The surface covered by the binder lay on bacterial small ribosomal subunit protein uS8, where helices bearing both hydrophobic and basic side chains adjoined two tyrosine-containing loops. The binder was a 69-residue minibinder that met this surface with two helices. All structures and binding outcomes here came from computation, not experiment.

Target sequence: MTDPIADFLTRIRNATTAQHRWVEIPASKLKARIALILKTKGYIKDFILVEDGKQGMLRLYLKYLSDGRLEFSQPHRGY

Starting binder sequence: PLSKEERLRRALSKVQIKLFKELLDMLIEAVKKAKSEKEAEKEIEKLVSKKREEIIKVFKEIREAFKKQ

For the binder edits Lys21Trp/Val31Ala, the predicted verdict against the start was strongly unfavorable. Tryptophan hydrogen-bonded to target Thr16, where lysine had packed, while alanine kept target Ile5, lost Ala6 and gained a backbone hydrogen bond to Thr2. Binder Ile17 and Phe20 lost their respective contacts with target Tyr64 and Ile12, suggesting a poorly seated first helix.

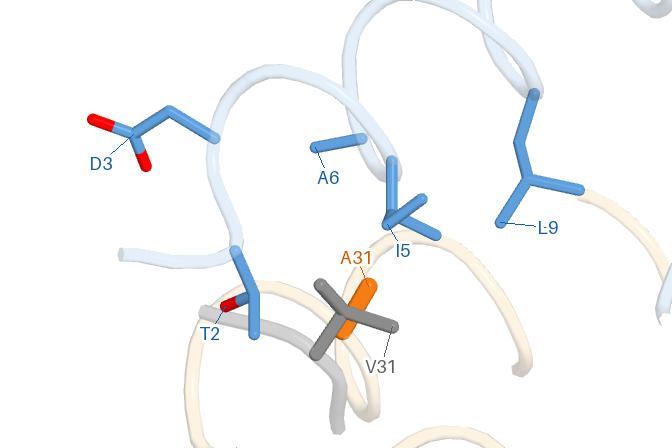
Val31Ala, with the old side chain gray, the new one orange, and target residues including Thr2, Ile5 and Ala6 blue. Throughout, dashed lines are the polar contacts of just the one model drawn; the discussion ignores those that don't recur across predictions.

Phe20Val/Ile44Arg seemed to hurt predicted binding badly, leaving no reliable placement. Binder Phe20 had rested on target Ile12 and Tyr43, and binder Ile44 on target Ile34. Shrinking one hydrophobic side chain and charging the other probably undermined this packing.

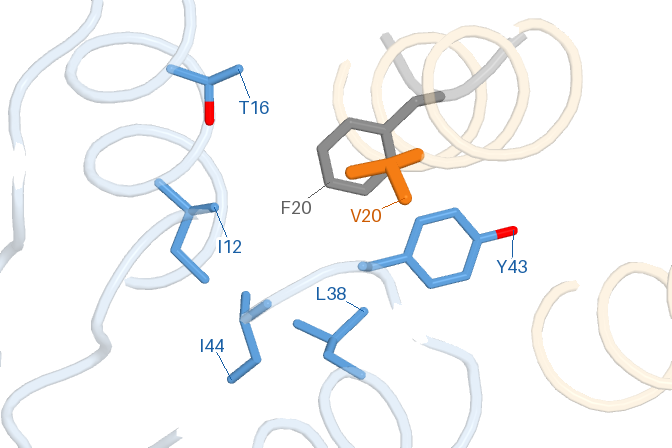
Phe20Val near target Ile12 and Tyr43.

With Asp25Asn/Leu27Arg, modelled binding was greatly diminished, and the binder's position became uncertain. The edits removed the charge that paired with target Arg13 and introduced a positive one beside hydrophobic target Leu9. Either could have been responsible.

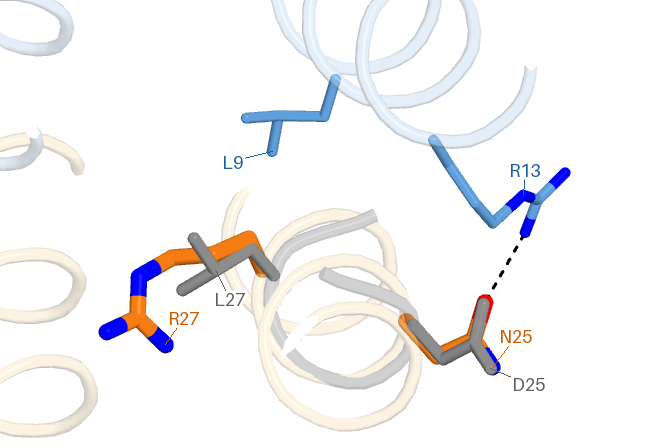
Leu27Arg and Asp25Asn near target Leu9 and Arg13.

The predicted change in binding for Glu6Gln/Ser13Asn was an increase. Serine had touched only target Leu65, whereas asparagine's longer amide side chain also reached Tyr64 and Ser66, with a hydrogen bond to the Leu65 backbone. Binder Gln16 gained a bond to the target Lys63 backbone. Position 6 made no lasting contact, so Asn13 was the likelier contributor. Both edits were carried forward.

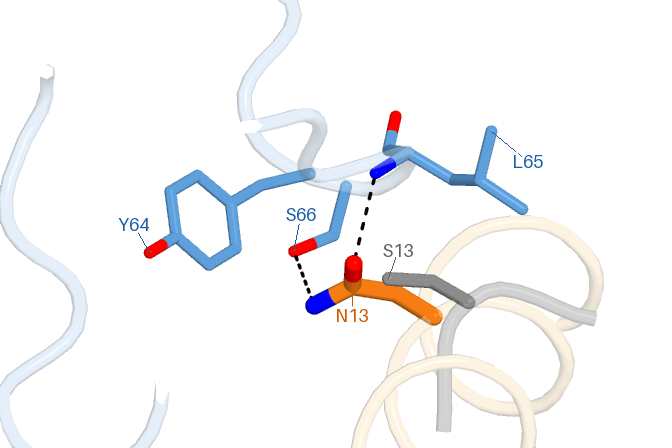
Ser13Asn beside target Tyr64, Leu65 and Ser66.

Modelled with the target, Arg10Glu/Asn13Asp appeared to bind more weakly than the best design so far. Aspartate kept the hydrogen bond to target Leu65 but lost Tyr64 and Ser66, and the new glutamate only grazed Leu65. This loop may prefer a neutral partner.

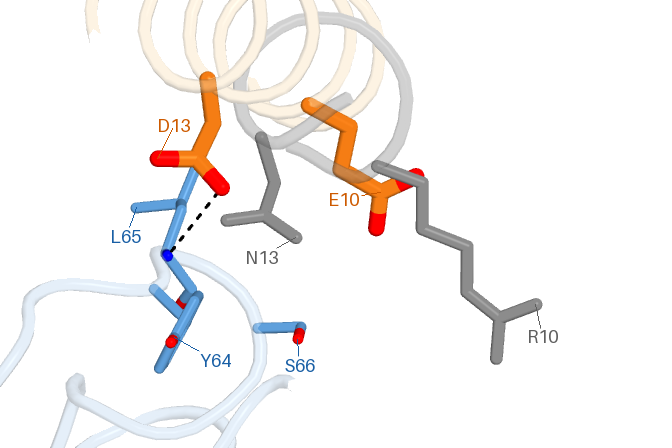
Asn13Asp and Arg10Glu beside target Tyr64, Leu65 and Ser66.

For Arg10Thr/Phe20Met, the computed verdict was neutral, and neither edit was kept. Methionine retained target Thr16 and Tyr43 but lost Ile12, while position 10 stayed out of steady contact. A long, flexible hydrophobic side chain could apparently replace much of the ring.

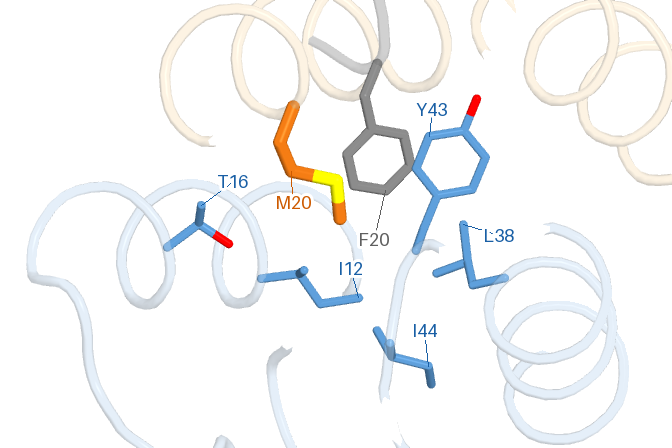
Phe20Met near target Ile12, Thr16 and Tyr43.

Leu27Ala/Arg52Lys seemed to help predicted binding, and both edits were retained. Alanine only brushed target Leu9, where leucine had packed. Lysine preserved arginine's hydrogen bonds to target Lys41 and Tyr43, but its packing shifted from the former to the latter. Slimmer side chains may have let the helices settle better.

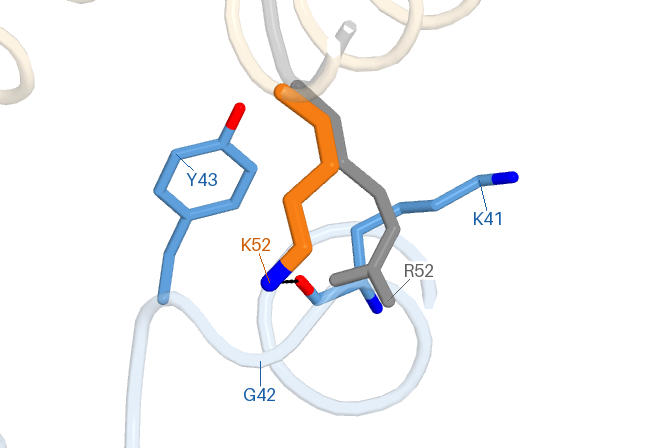
Arg52Lys beside target Lys41, Gly42 and Tyr43.

With Val48Ala/Ile56Glu, modelled binding was enhanced, giving a new best design so far. Alanine gave up packing against target Ile37 and Tyr43 but kept its backbone bond to that tyrosine, and position 56 made no stable contact. Binder Ser49 and Lys21 gained hydrogen bonds to target Lys41 and Thr17, respectively, perhaps outweighing the bond lost between binder Lys52 and target Lys41.

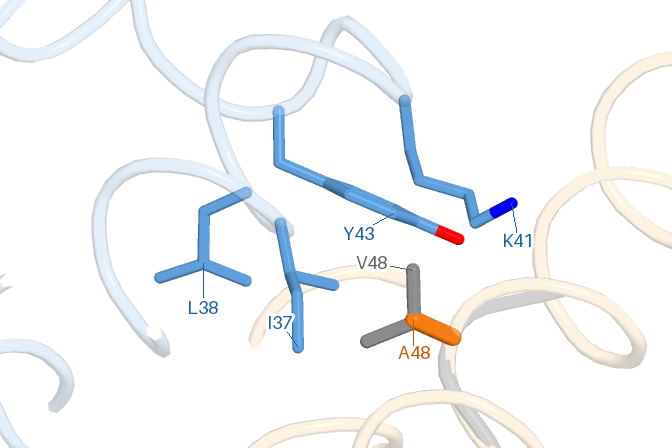
Val48Ala near target Ile37, Lys41 and Tyr43.

The predicted change for Leu23Phe/Glu41Leu was negligible, and the pair was dropped. Position 23 exchanged target Tyr43 for Leu38. Leucine at 41 lost the salt bridge to target Arg33 but still lay against it and Leu30, and added Ile37. Extra hydrophobic contact may have offset the missing charge pair.

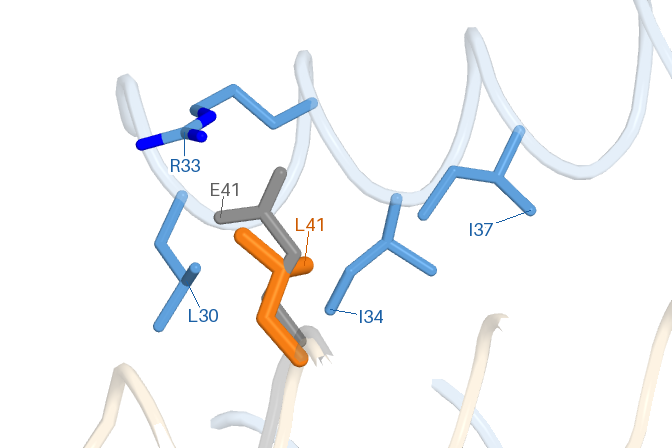
Glu41Leu near target Leu30, Arg33 and Ile37.

The Glu45Asp/Ala48Glu design was modelled as a far weaker binder, without a dependable bound arrangement. Binder Glu45 had only skimmed target Ile37 and Lys41, whereas binder Ala48 sat close enough to bond to target Tyr43 through its backbone. Glutamate may not have fitted there, despite the nearby positive charge.

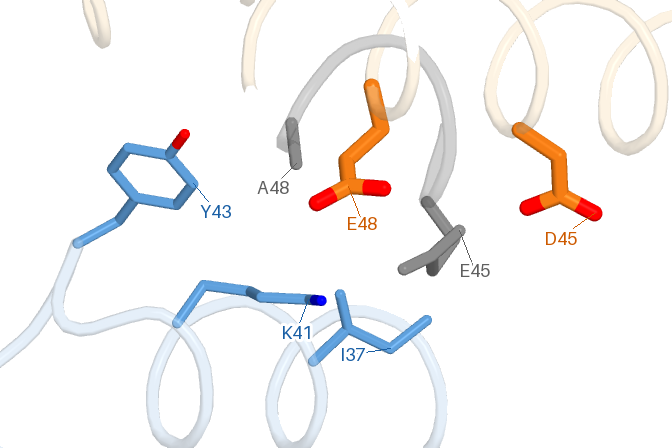
Ala48Glu and Glu45Asp near target Ile37, Lys41 and Tyr43.

For Leu24Arg/Glu37Asp, the predicted verdict was strongly unfavorable, and no convincing complex emerged. Binder Leu24 had nestled against target Ile12 and Arg13, so arginine plausibly brought both buried charge and repulsion. Shortening binder Glu37 may also have disturbed its contact with target Leu30.

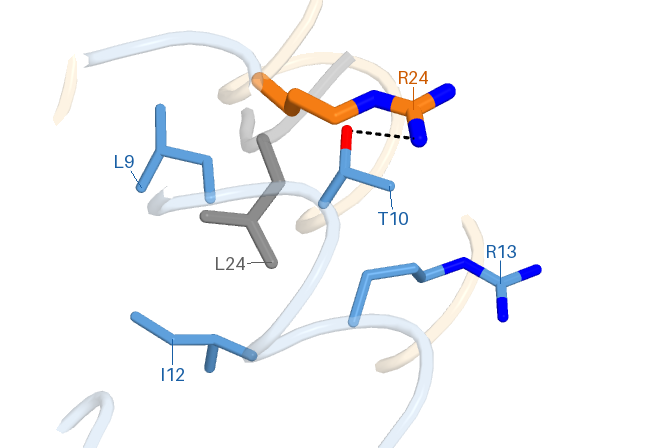
Leu24Arg near target Leu9, Ile12 and Arg13.

Asp25Gly/Glu41Asp seemed to hurt computed binding severely, and the binder could not be placed with confidence. The original acids had formed salt bridges with target Arg13 and Arg33. Glycine removed one acid and aspartate shortened the other, and both substitutions also tend to destabilize helices.

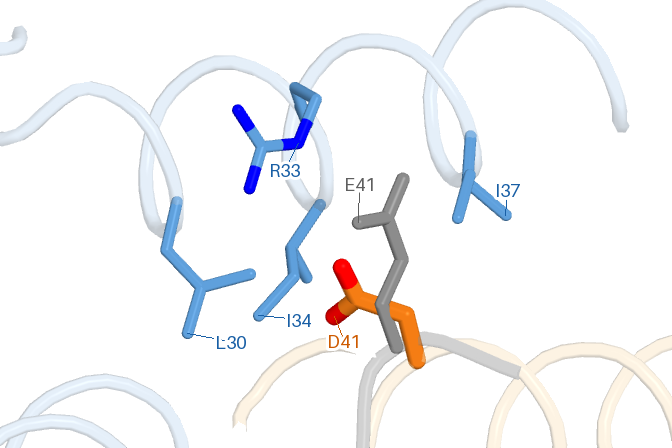
Glu41Asp, overlaid on the earlier design's pose, near target Leu30 and Arg33.

With Asn13Ala/Leu23Ile, predicted binding was greatly diminished. Isoleucine still met target Tyr43, but alanine kept only its packing against target Leu65, losing the backbone bond and both flanking residues. Binder Gln16 and Lys21 also lost their hydrogen bonds. This suggested that Asn13 helped position the first helix, although its effect was not isolated.

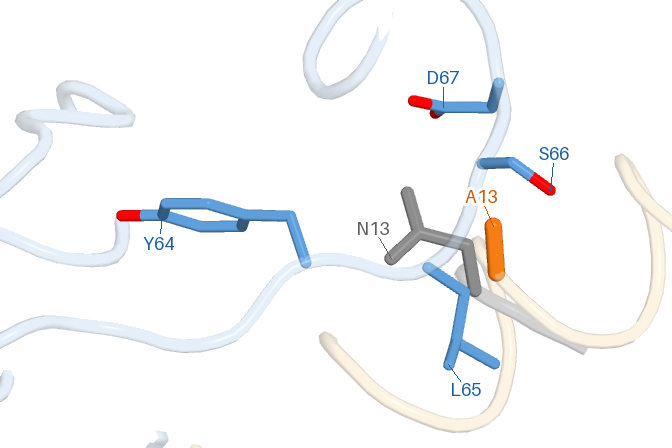
Asn13Ala beside target Tyr64, Leu65 and Ser66.

The computed change in binding for Ala27Val/Ile55Val was a decrease. Valine at 27 restored packing against target Leu9, but valine at 55 no longer held target Tyr43. Losing the tyrosine contact, or adding a branched side chain at 27, could have explained the decline.

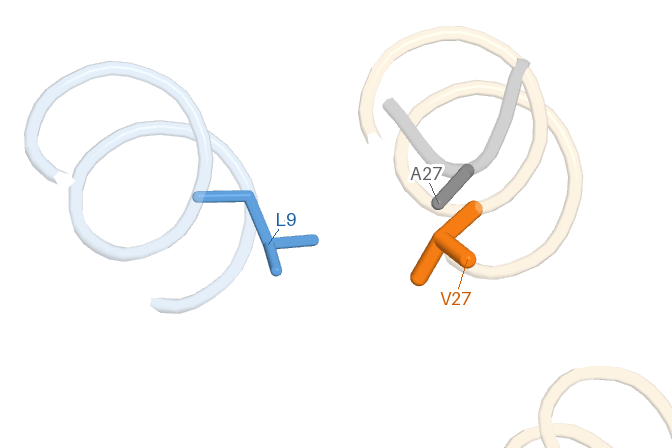
Ala27Val beside target Leu9.

Modelled in the complex, Gln16His/Ala40Leu appeared to be a stronger binder and became the best design so far. Histidine kept the bond to the target Lys63 backbone and the Leu65 contact, and added packing against Tyr43 and Lys63. Leucine reached target Ile5, which alanine had not, and binder Phe20 gained target Leu38 and Ile44. Both edits plausibly filled unused space.

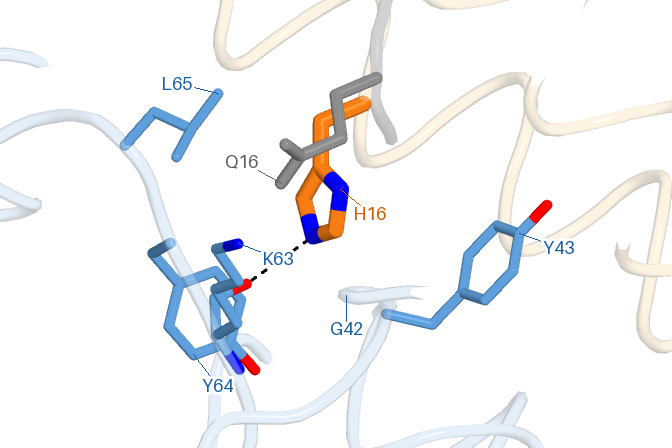
Gln16His near target Tyr43, Lys63 and Leu65.

For Arg9Ile/Phe20Pro, the predicted verdict was strongly unfavorable, with no trustworthy bound structure. Binder Arg9 had made only glancing contacts, but binder Phe20 had lain among target Ile12, Leu38, Tyr43 and Ile44. Proline removed that ring and, lacking a backbone amide hydrogen, probably disrupted the helix.

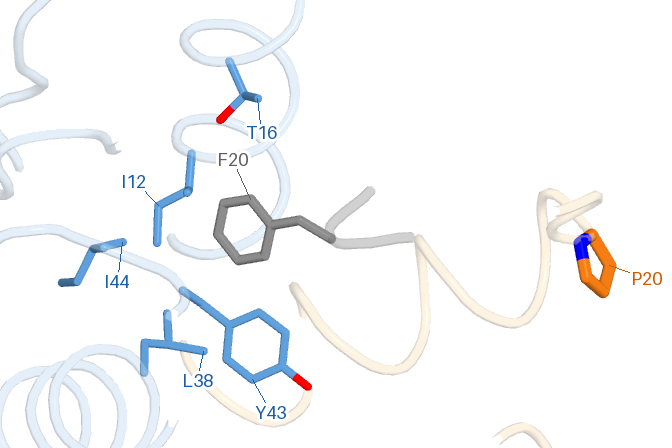
Phe20Pro, overlaid on the earlier design's pose, near target Ile12, Leu38, Tyr43 and Ile44.

Pro1Phe/Asp25Glu seemed to do little to predicted binding and was not adopted. Position 1 remained outside the interface. Glutamate lay against target Arg13 without aspartate's salt bridge, suggesting that this particular bridge was dispensable.

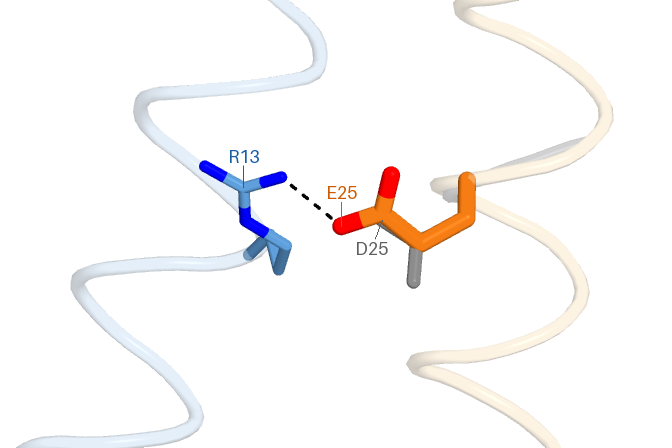
Asp25Glu beside target Arg13.

The best design overall carried Glu6Gln/Ser13Asn/Gln16His/Leu27Ala/Ala40Leu/Val48Ala/Arg52Lys/Ile56Glu. It was predicted to bind far better than the start, with a confidently modelled interface.

Final binder sequence: PLSKEQRLRRALNKVHIKLFKELLDMAIEAVKKAKSEKELEKEIEKLASKKKEEIEKVFKEIREAFKKQ

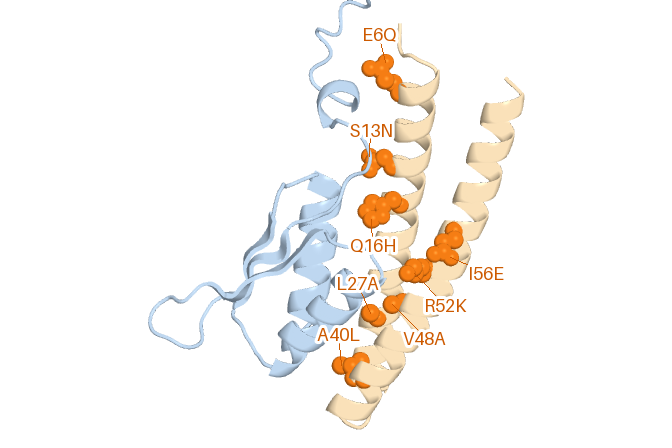
The final complex, with the target pale blue, the binder pale orange, and side chains differing from the start as orange spheres.

On the binder's first helix, the predictions favored Asn13 and His16, which combined packing with hydrogen bonds to the target's loop backbone. They favored a large hydrophobic residue at 20, phenylalanine or methionine, along with leucine at 24, an acid at 25 facing target Arg13, and alanine at 27. On the second helix, they favored hydrophobic Leu40, Ile44 and Ile55 against target Ile5, Ile34 and Tyr43, respectively, with a small residue at 48 and lysine at 52. Position 41 accepted glutamate or leucine.

Because edits came in pairs, these preferences remained inferences. The designs that fared worst in the predictions included those placing charge at binder positions 24, 27, 44 or 48, valine or proline at 20, tryptophan at 21, glycine at 25, or alanine at 13.